# Reading a Nanobody Interface on a Rhizobium Toxin

A histidine, able both to form hydrogen bonds and to lie against nonpolar side chains, projects from a helix at the heart of this site. The target is a toxin from Rhizobium, and the binder is a nanobody that meets it through the loops CDR1, CDR2 and CDR3.

Target sequence: MAAYRLTQTADARLSGIYEYSHLTFGEAQADAYLIDLHRIFELLAETPFMGRDCSELGTGLRRILHRRHVAFYRIMPEGVLIVYIIGADQLPEKHLRPDQ

Starting nanobody: QVQLVESGGGLVQPGGSLRLSCAASGFSRWELLNLTMGWFRQAPGQGLEAVAAISIFLGTTYYADSVKGRFTISRDNSKNTLYLQMNSLRAEDTAVYYCAAYRAGVSSRADDYDYWGQGTLVTVSS

Folding the sequences together gives this model.
Amino acid sequence: MAAYRLTQTADARLSGIYEYSHLTFGEAQADAYLIDLHRIFELLAETPFMGRDCSELGTGLRRILHRRHVAFYRIMPEGVLIVYIIGADQLPEKHLRPDQ
Amino acid sequence: QVQLVESGGGLVQPGGSLRLSCAASGFSRWELLNLTMGWFRQAPGQGLEAVAAISIFLGTTYYADSVKGRFTISRDNSKNTLYLQMNSLRAEDTAVYYCAAYRAGVSSRADDYDYWGQGTLVTVSS
């Protein structure tokens, strides 16, 4: 069974994303967005190579953009490890989303 | 303070049914949306065996091969309660059943689970 896990840093970032979304847009929108992120993580666990290679940022590191966030992850024998998450607008370089 | 409290164990004849409940409390809303809950069991002198698990809001499930088709995991999110419906019970299902939880994707590995209940005994015997 393929699974995903989050590092402590990624988990803390998700908590912050949810709190901000809840305070800004309300519970329903925050819930839906968080559920959507977890669906993407389940898909990554099943299809680990769907994200983009970004080994230049760290050995074995890959990334996937979903809506307003970029998740960085590594492939593990039985799934993926979500290493950290940032807002798409927090990247000064355009190699993650050049057209954004 | 996170707590998991199991109930519903007891003595039942082979072929019978039981429904286990696990009441979860102390999780924040955000933690519940990110939660996987599951059932593990331990027979006397045996290690822990994963029985079934479910991602609370994604609905993704895991079942051990030994229980597929006989056991059903489900949840009532309004009451933060996890259920295990156990049908067609067999002597080898006799064990202490533990409710467990952690915040990530569905897993069959006991080591991944951070929160544990005290257990409820299920005895399947004539």

Every structure here, and every gain, loss or lack of change, is estimated by computation and not measured. Residues are numbered sequentially along each chain, with no antibody numbering scheme. Each variant is built on and compared with the current lead, initially the starting nanobody.

## 1. Arg103Lys

What happens when lysine replaces Arg103 in CDR3? The replacement is predicted to be severely damaging. Arg103 forms a salt bridge with target Asp11, whereas the lysine variant cannot be placed reliably on the toxin. Since the charge is preserved, arginine's reach and forked hydrogen-bonding tip probably matter.

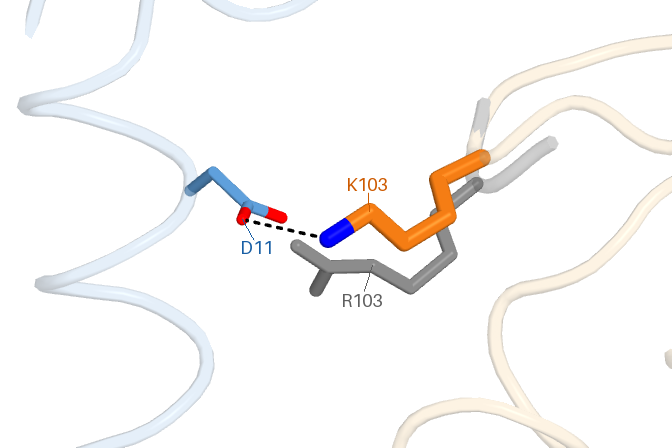
Arg103Lys is shown beside target Asp11, with the old side chain gray, the new one orange and the target blue. Here and below, any dashes link polar atoms that lie close in one sampled model; the text goes by what most predictions agree on, which may be fewer bonds.

## 2. Asn34Ile

How does Asn34Ile in CDR1 fare? It is predicted to improve binding, and this variant becomes the current lead. Asparagine touches and hydrogen-bonds to target His38. Isoleucine gives up that bond but rests against both His38 and Leu34 of the target, suggesting that this spot suits a nonpolar group.

Elsewhere, binder Ser55 takes up a hydrogen bond to His38 and the backbone of binder Val106 gains one to target Glu42, while binder Trp30 loses touch with target Leu14.

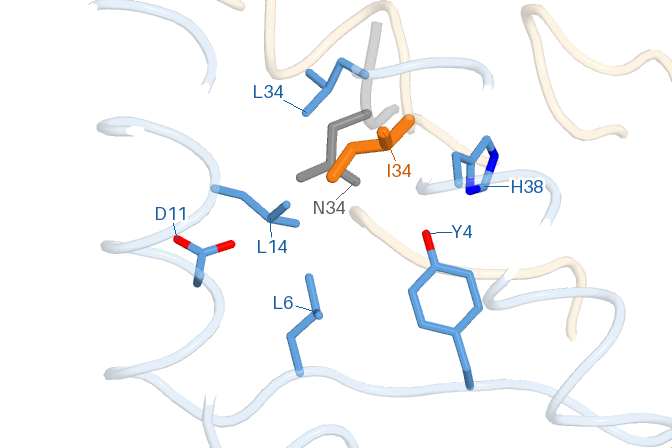
Asn34Ile appears among target residues including Leu14, Leu34 and His38.

## 3. Leu58Tyr

What does tyrosine do in place of CDR2's Leu58? Predicted binding is sharply impaired. Leucine nestles against target His38, Arg39 and Glu42, and with tyrosine no dependable arrangement emerges. The larger, rigid ring may not fit against this stretch of helix.

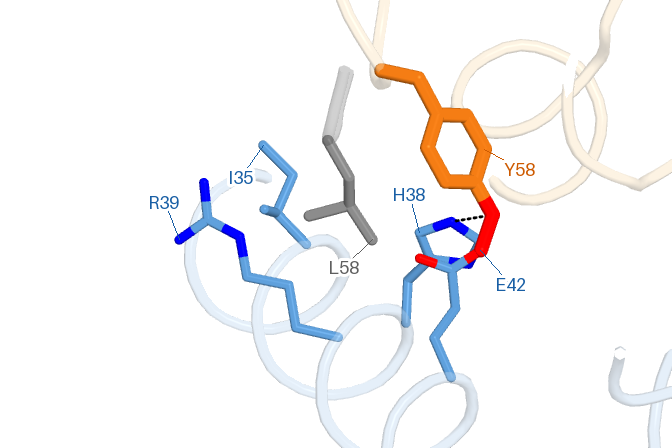
Leu58Tyr is drawn with target Ile35, His38, Arg39 and Glu42.

## 4. Val106Phe

What follows from enlarging Val106 in CDR3 to phenylalanine? The change is predicted to be highly damaging. Both residues contact target Met1 and make a backbone hydrogen bond to target Glu42. Binder Ala104 gains contact with target Leu6, but binder Thr60 loses its bond to Glu42. The ring may disturb its neighbours, though these shifts hardly explain so large a penalty.

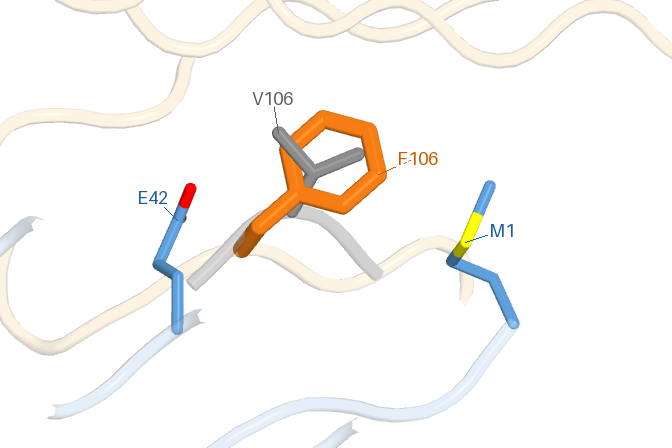
Val106Phe is shown with target Met1 and Glu42.

## 5. Ile34Leu

Does it matter if the binder's Ile34 becomes its isomer, leucine? It does, with a large predicted impairment. Isoleucine lies against target Leu34 and His38, but the variant finds no convincing placement. Size and hydrophobicity hardly differ, so the position of the branch is the likely issue.

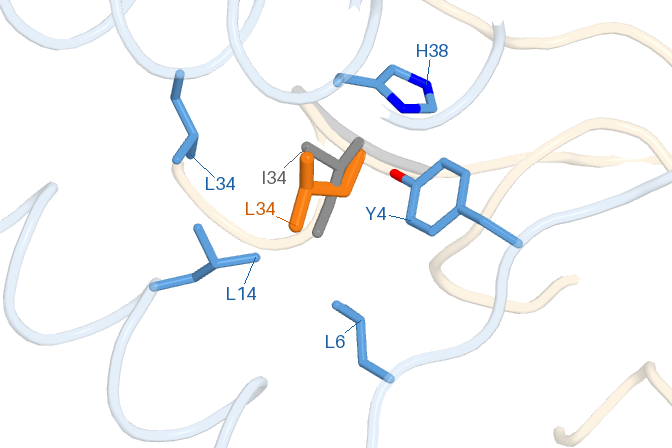
Binder Ile34Leu appears with target Tyr4, Leu6, Leu14, Leu34 and His38.

## 6. Thr60His and Thr61Ile

How do Thr60His and Thr61Ile perform together in CDR2? The pair is predicted to impair binding. Histidine keeps the hydrogen bond to target Glu42, while position 61 goes from grazing target Met1 to having no consistent partner. These contacts do not explain the decline, and neither replacement can be singled out.

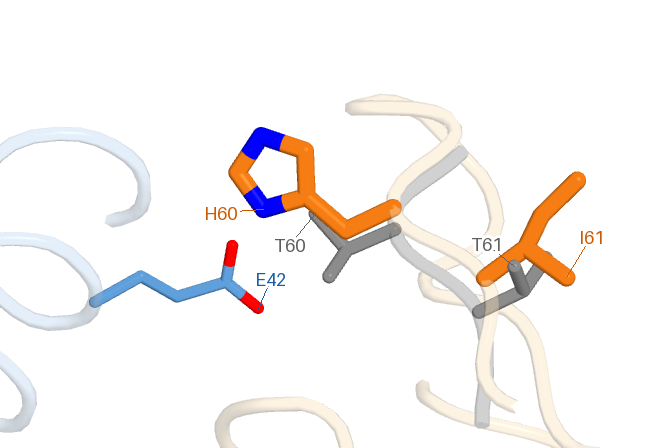
Thr60His and Thr61Ile are drawn with target Glu42.

## 7. Arg29Ile

What is the effect of isoleucine in place of CDR1's Arg29? The prediction is a heavy loss of binding. In the current lead, arginine leans on target Tyr18 and forms a salt bridge with target Asp31. Isoleucine cannot supply that charge pairing, which may be why the variant has no well-defined position on the toxin.

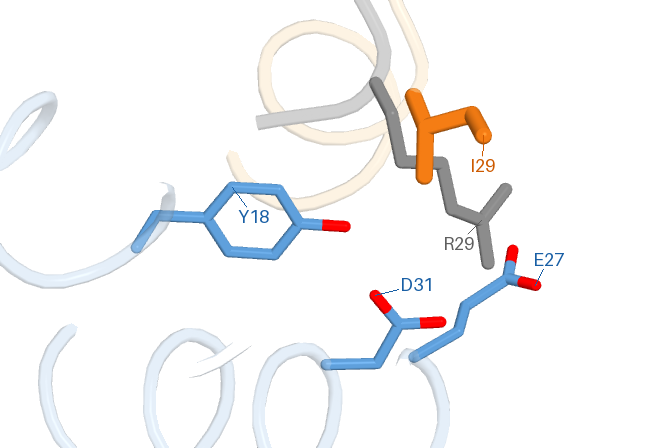
Arg29Ile is shown with target Tyr18, Glu27 and Asp31.

## 8. Arg29Asn

And if Arg29 becomes the polar asparagine? This too is predicted to be very damaging. Arginine's contacts with target Tyr18 and Asp31 give way to an uncertain complex. Asparagine can form hydrogen bonds but is short and neutral, so polarity alone seems insufficient.

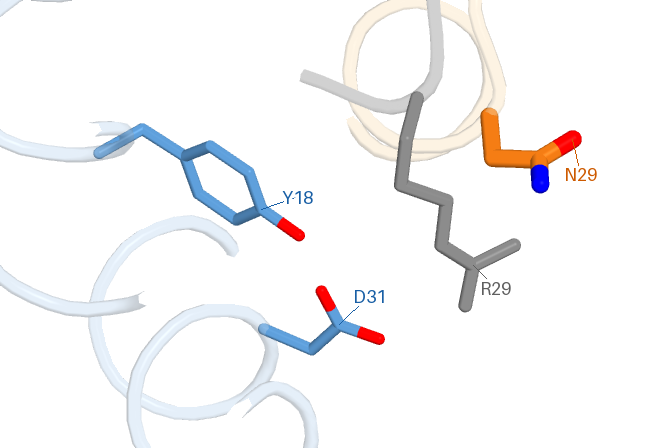
Arg29Asn appears beside target Tyr18 and Asp31.

## 9. Arg109Lys and Asp112Thr

What comes of combining Arg109Lys and Asp112Thr in CDR3? The pair is predicted to be tolerated, with no clear change, so the current lead stays. Arg109 touches target Glu78, and the backbone of Asp112 hydrogen-bonds to target Arg5. Neither new residue holds a lasting contact.

Binder Tyr62 also parts from target Met1, and binder Val106 loses its backbone bond to target Glu42. These interactions appear dispensable in this setting.

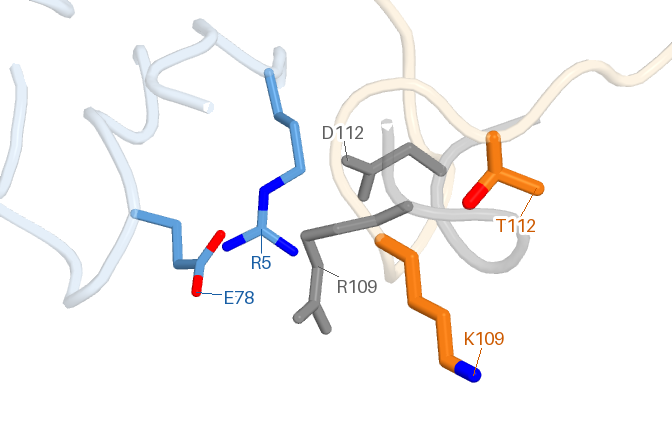
Asp112Thr and Arg109Lys are drawn with target Arg5 and Glu78.

## 10. Arg29Tyr

How does the aromatic replacement Arg29Tyr fare in CDR1? It is predicted to impair binding greatly. A ring could in principle stack on target Tyr18, but it cannot reproduce the salt bridge to target Asp31, and no trustworthy complex results. Together, the isoleucine, asparagine and tyrosine variants suggest a need for a long, positive side chain.

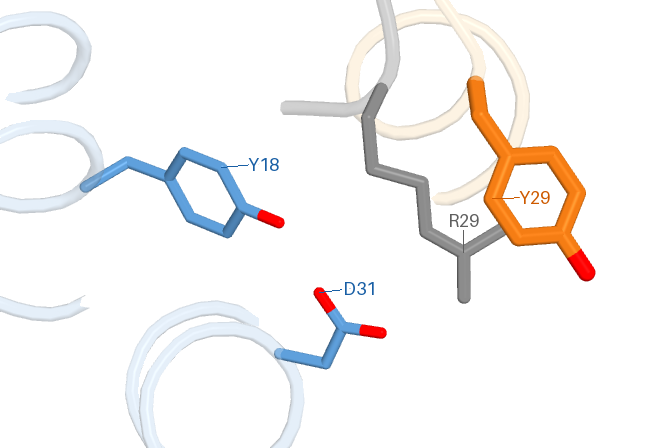
Arg29Tyr, laid onto the earlier design's pose, is shown with target Tyr18 and Asp31.

## 11. Leu58Ile and Gly105Glu

What happens with Leu58Ile in CDR2 plus Gly105Glu in CDR3? Severe damage to binding is predicted. Leu58 sits against target His38, Arg39 and Glu42, and Gly105 skims target Ala3, Tyr4, His38 and Glu42. The variant cannot be positioned with confidence. Glutamate might crowd the site or repel Glu42, and isoleucine might fit poorly, but their effects cannot be separated.

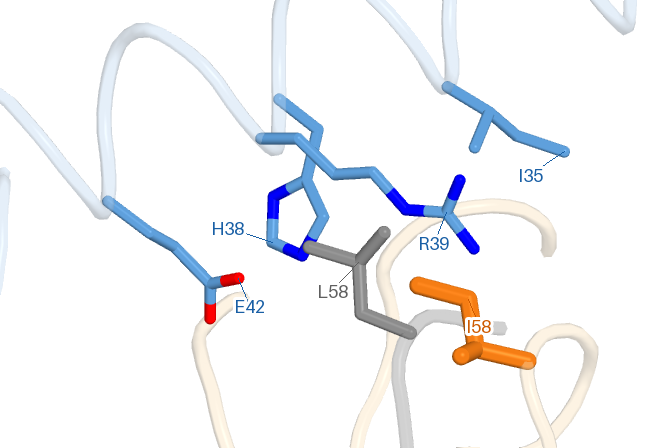
Leu58Ile appears with target Ile35, His38, Arg39 and Glu42.

## 12. Phe57Ser and Asp112Tyr

What about Phe57Ser in CDR2 with Asp112Tyr in CDR3? The combination is predicted to be strongly advantageous, and both replacements enter the current lead. Serine retains phenylalanine's contact with target Ile35. Tyrosine trades a backbone hydrogen bond to target Arg5 for packing against target Ala3 and Arg5, plausibly because its broad ring covers this strand well.

Binder Arg29 gains packing and a salt bridge with target Glu27, and binder Arg109 gains a salt bridge with target Glu78, while binder Tyr102 loses contact with Arg5. The credit belongs to the pair.

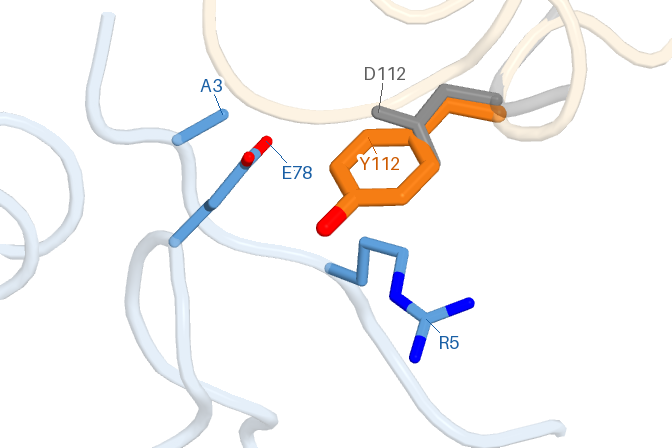
Asp112Tyr is drawn with target Ala3, Arg5 and Glu78.

## 13. Tyr112Arg

What if the new Tyr112 becomes arginine? This is predicted to be damaging. Arginine still touches target Ala3, bonds through its backbone to target Arg5, and reaches target Glu78 with a salt bridge and a bond to that residue's backbone. Binder Asp114 also pairs with Arg5.

However, the ring's packing against Arg5 disappears, as do the links from binder Ser55, Thr60 and Tyr62 to target His38, Glu42 and Met1, respectively. The new charge pairs apparently do not repay those losses.

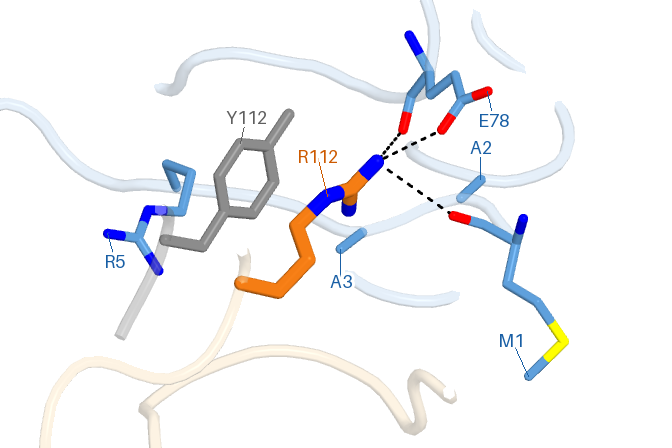
Tyr112Arg is shown among target residues including Ala3, Arg5 and Glu78.

## 14. Gly105Leu

How does CDR3 respond to Gly105Leu? Modelled binding is drastically impaired. Glycine makes a backbone-to-backbone hydrogen bond with target Tyr4, and with leucine the nanobody has no settled placement. Such a close approach of two main chains probably leaves little room for a bulky side chain, consistent with the earlier variant containing Gly105Glu.

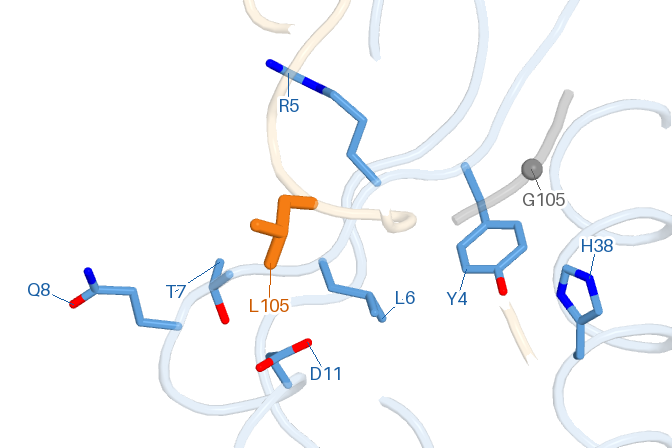
Gly105Leu, laid onto the earlier design's pose, appears with target residues including Tyr4, Arg5, Leu6 and His38.

## 15. Trp30Tyr

What does exchanging CDR1's Trp30 for tyrosine do? It is predicted to improve binding and is carried forward. Tryptophan lies against target Ser15, Tyr18 and Leu34. Tyrosine keeps these contacts, adds target Leu14, and hydrogen-bonds to both the backbone and side chain of target Asp11. A hydroxyl-tipped ring seems well matched to a largely nonpolar patch with a polar edge.

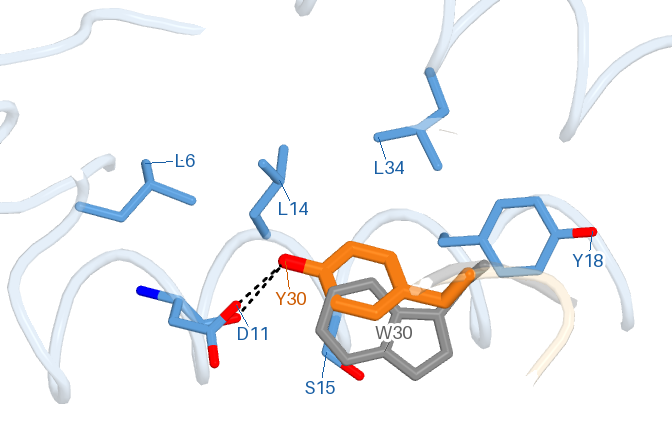
Trp30Tyr is drawn with target residues including Asp11, Leu14, Ser15, Tyr18 and Leu34.

## 16. Ser55Tyr and Thr60Leu

How do Ser55Tyr and Thr60Leu fare together in CDR2? They are predicted to be highly damaging. The hydrogen bonds from Ser55 to target His38 and from Thr60 to target Glu42 vanish. Tyrosine only brushes target Tyr4 and His38, and leucine sets a nonpolar group against Glu42.

Binder Gly105 gains a backbone bond to Tyr4, but binder Tyr30 loses its bonds to target Asp11 and binder Leu33 leaves target Ile35. The added bulk may shift the whole interface, though each replacement's share is unknown.

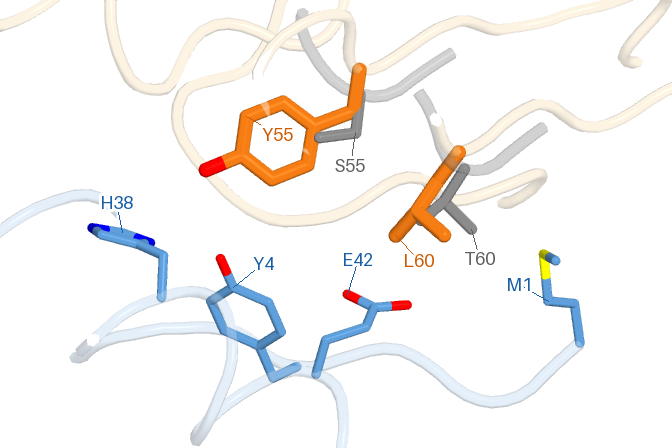
Ser55Tyr and Thr60Leu are shown with target Met1, Tyr4, His38 and Glu42.

## 17. Ala104Gly

What results from trimming Ala104 in CDR3 to glycine? The replacement is predicted to be advantageous and joins the current lead. Alanine rests on target Tyr4, while glycine makes only glancing contact with target Tyr4 and His38. The contacts do not account for the gain, though glycine's backbone freedom might let the loop settle more comfortably.

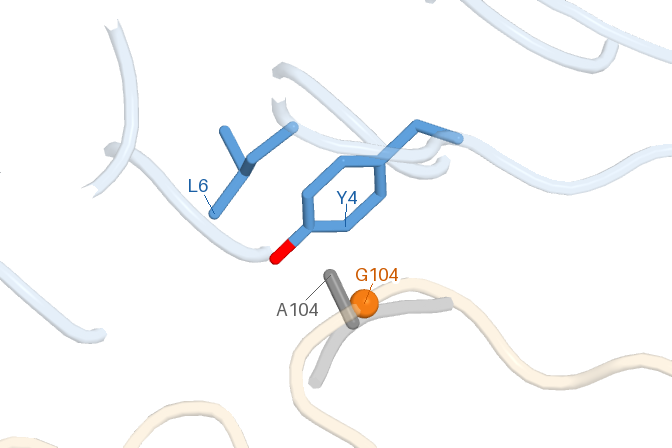
Ala104Gly appears beside target Tyr4 and Leu6.

## 18. Thr60Asn

What does asparagine do in place of CDR2's Thr60? It is predicted to be tolerated, without clear benefit, and threonine is retained. Both side chains hydrogen-bond to target Glu42, suggesting that either small polar donor can serve.

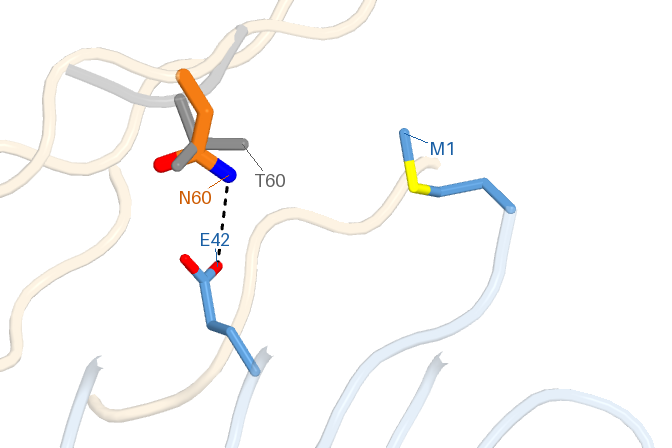
Thr60Asn is drawn with target Met1 and Glu42.

## 19. Thr61Tyr

And what of Thr61Tyr next door? Predicted binding is essentially unchanged, so the current lead stands. Either residue makes only marginal contact with target Met1, although binder Thr60 now also lies against target Glu42. Position 61 probably sits too far out for the ring to matter.

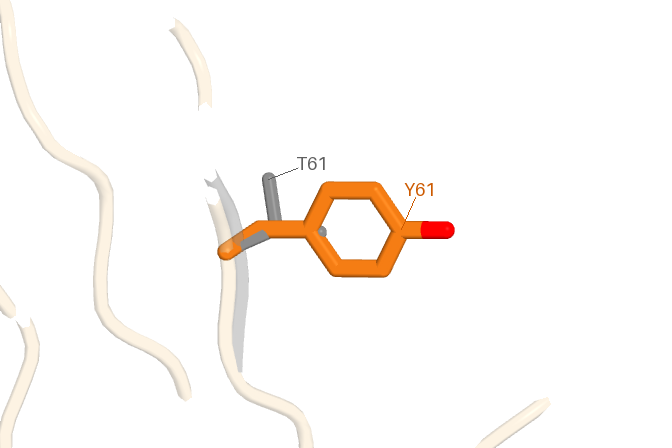
Thr61Tyr is shown with no target residue close enough to be drawn.

## What this target wants from a binder

The best design overall carries Trp30Tyr, Asn34Ile, Phe57Ser, Ala104Gly and Asp112Tyr. It is predicted to bind far better than the start, and its interface is modelled with confidence.

Final sequence: QVQLVESGGGLVQPGGSLRLSCAASGFSRYELLILTMGWFRQAPGQGLEAVAAISISLGTTYYADSVKGRFTISRDNSKNTLYLQMNSLRAEDTAVYYCAAYRGGVSSRADYYDYWGQGTLVTVSS

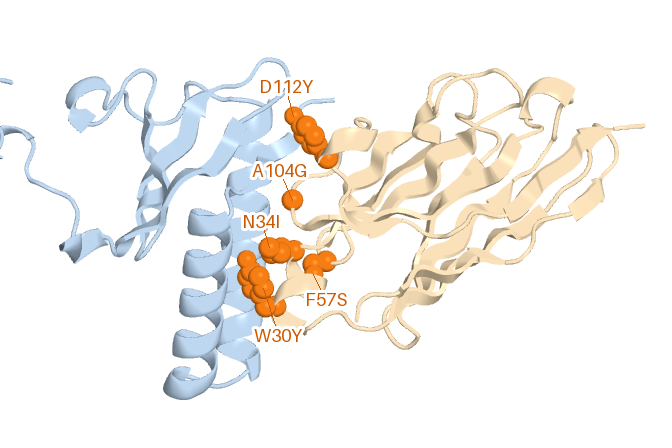
The whole final complex shows the target in pale blue and the binder in pale orange, with side chains that differ from the start as orange spheres.

In CDR1, the predictions favor arginine at 29 facing target Glu27 and Asp31, and tyrosine at 30 to combine packing with hydrogen bonds to target Asp11. Isoleucine is preferred at 34, against target Leu34 and His38. Binder Leu33 contacts the same helical surface but is never varied.

In CDR2, they favor leucine at 58 and small polar residues toward target His38 and Glu42: serine at 55, and threonine or asparagine at 60. Serine at 57 is supported only in combination with tyrosine at 112.

In CDR3, they favor arginine at 103 for target Asp11, glycines at 104 and 105 beside target Tyr4, valine at 106 against target Met1, and tyrosine at 112 over target Ala3 and Arg5.

The predictions argue against removing the charge at binder position 29, adding bulk at 58, 105 or 106, and enlarging 55 and 60 together. Even the conservative Arg103Lys and Ile34Leu carry large predicted penalties, so this site appears to select for side-chain shape as well as chemical class.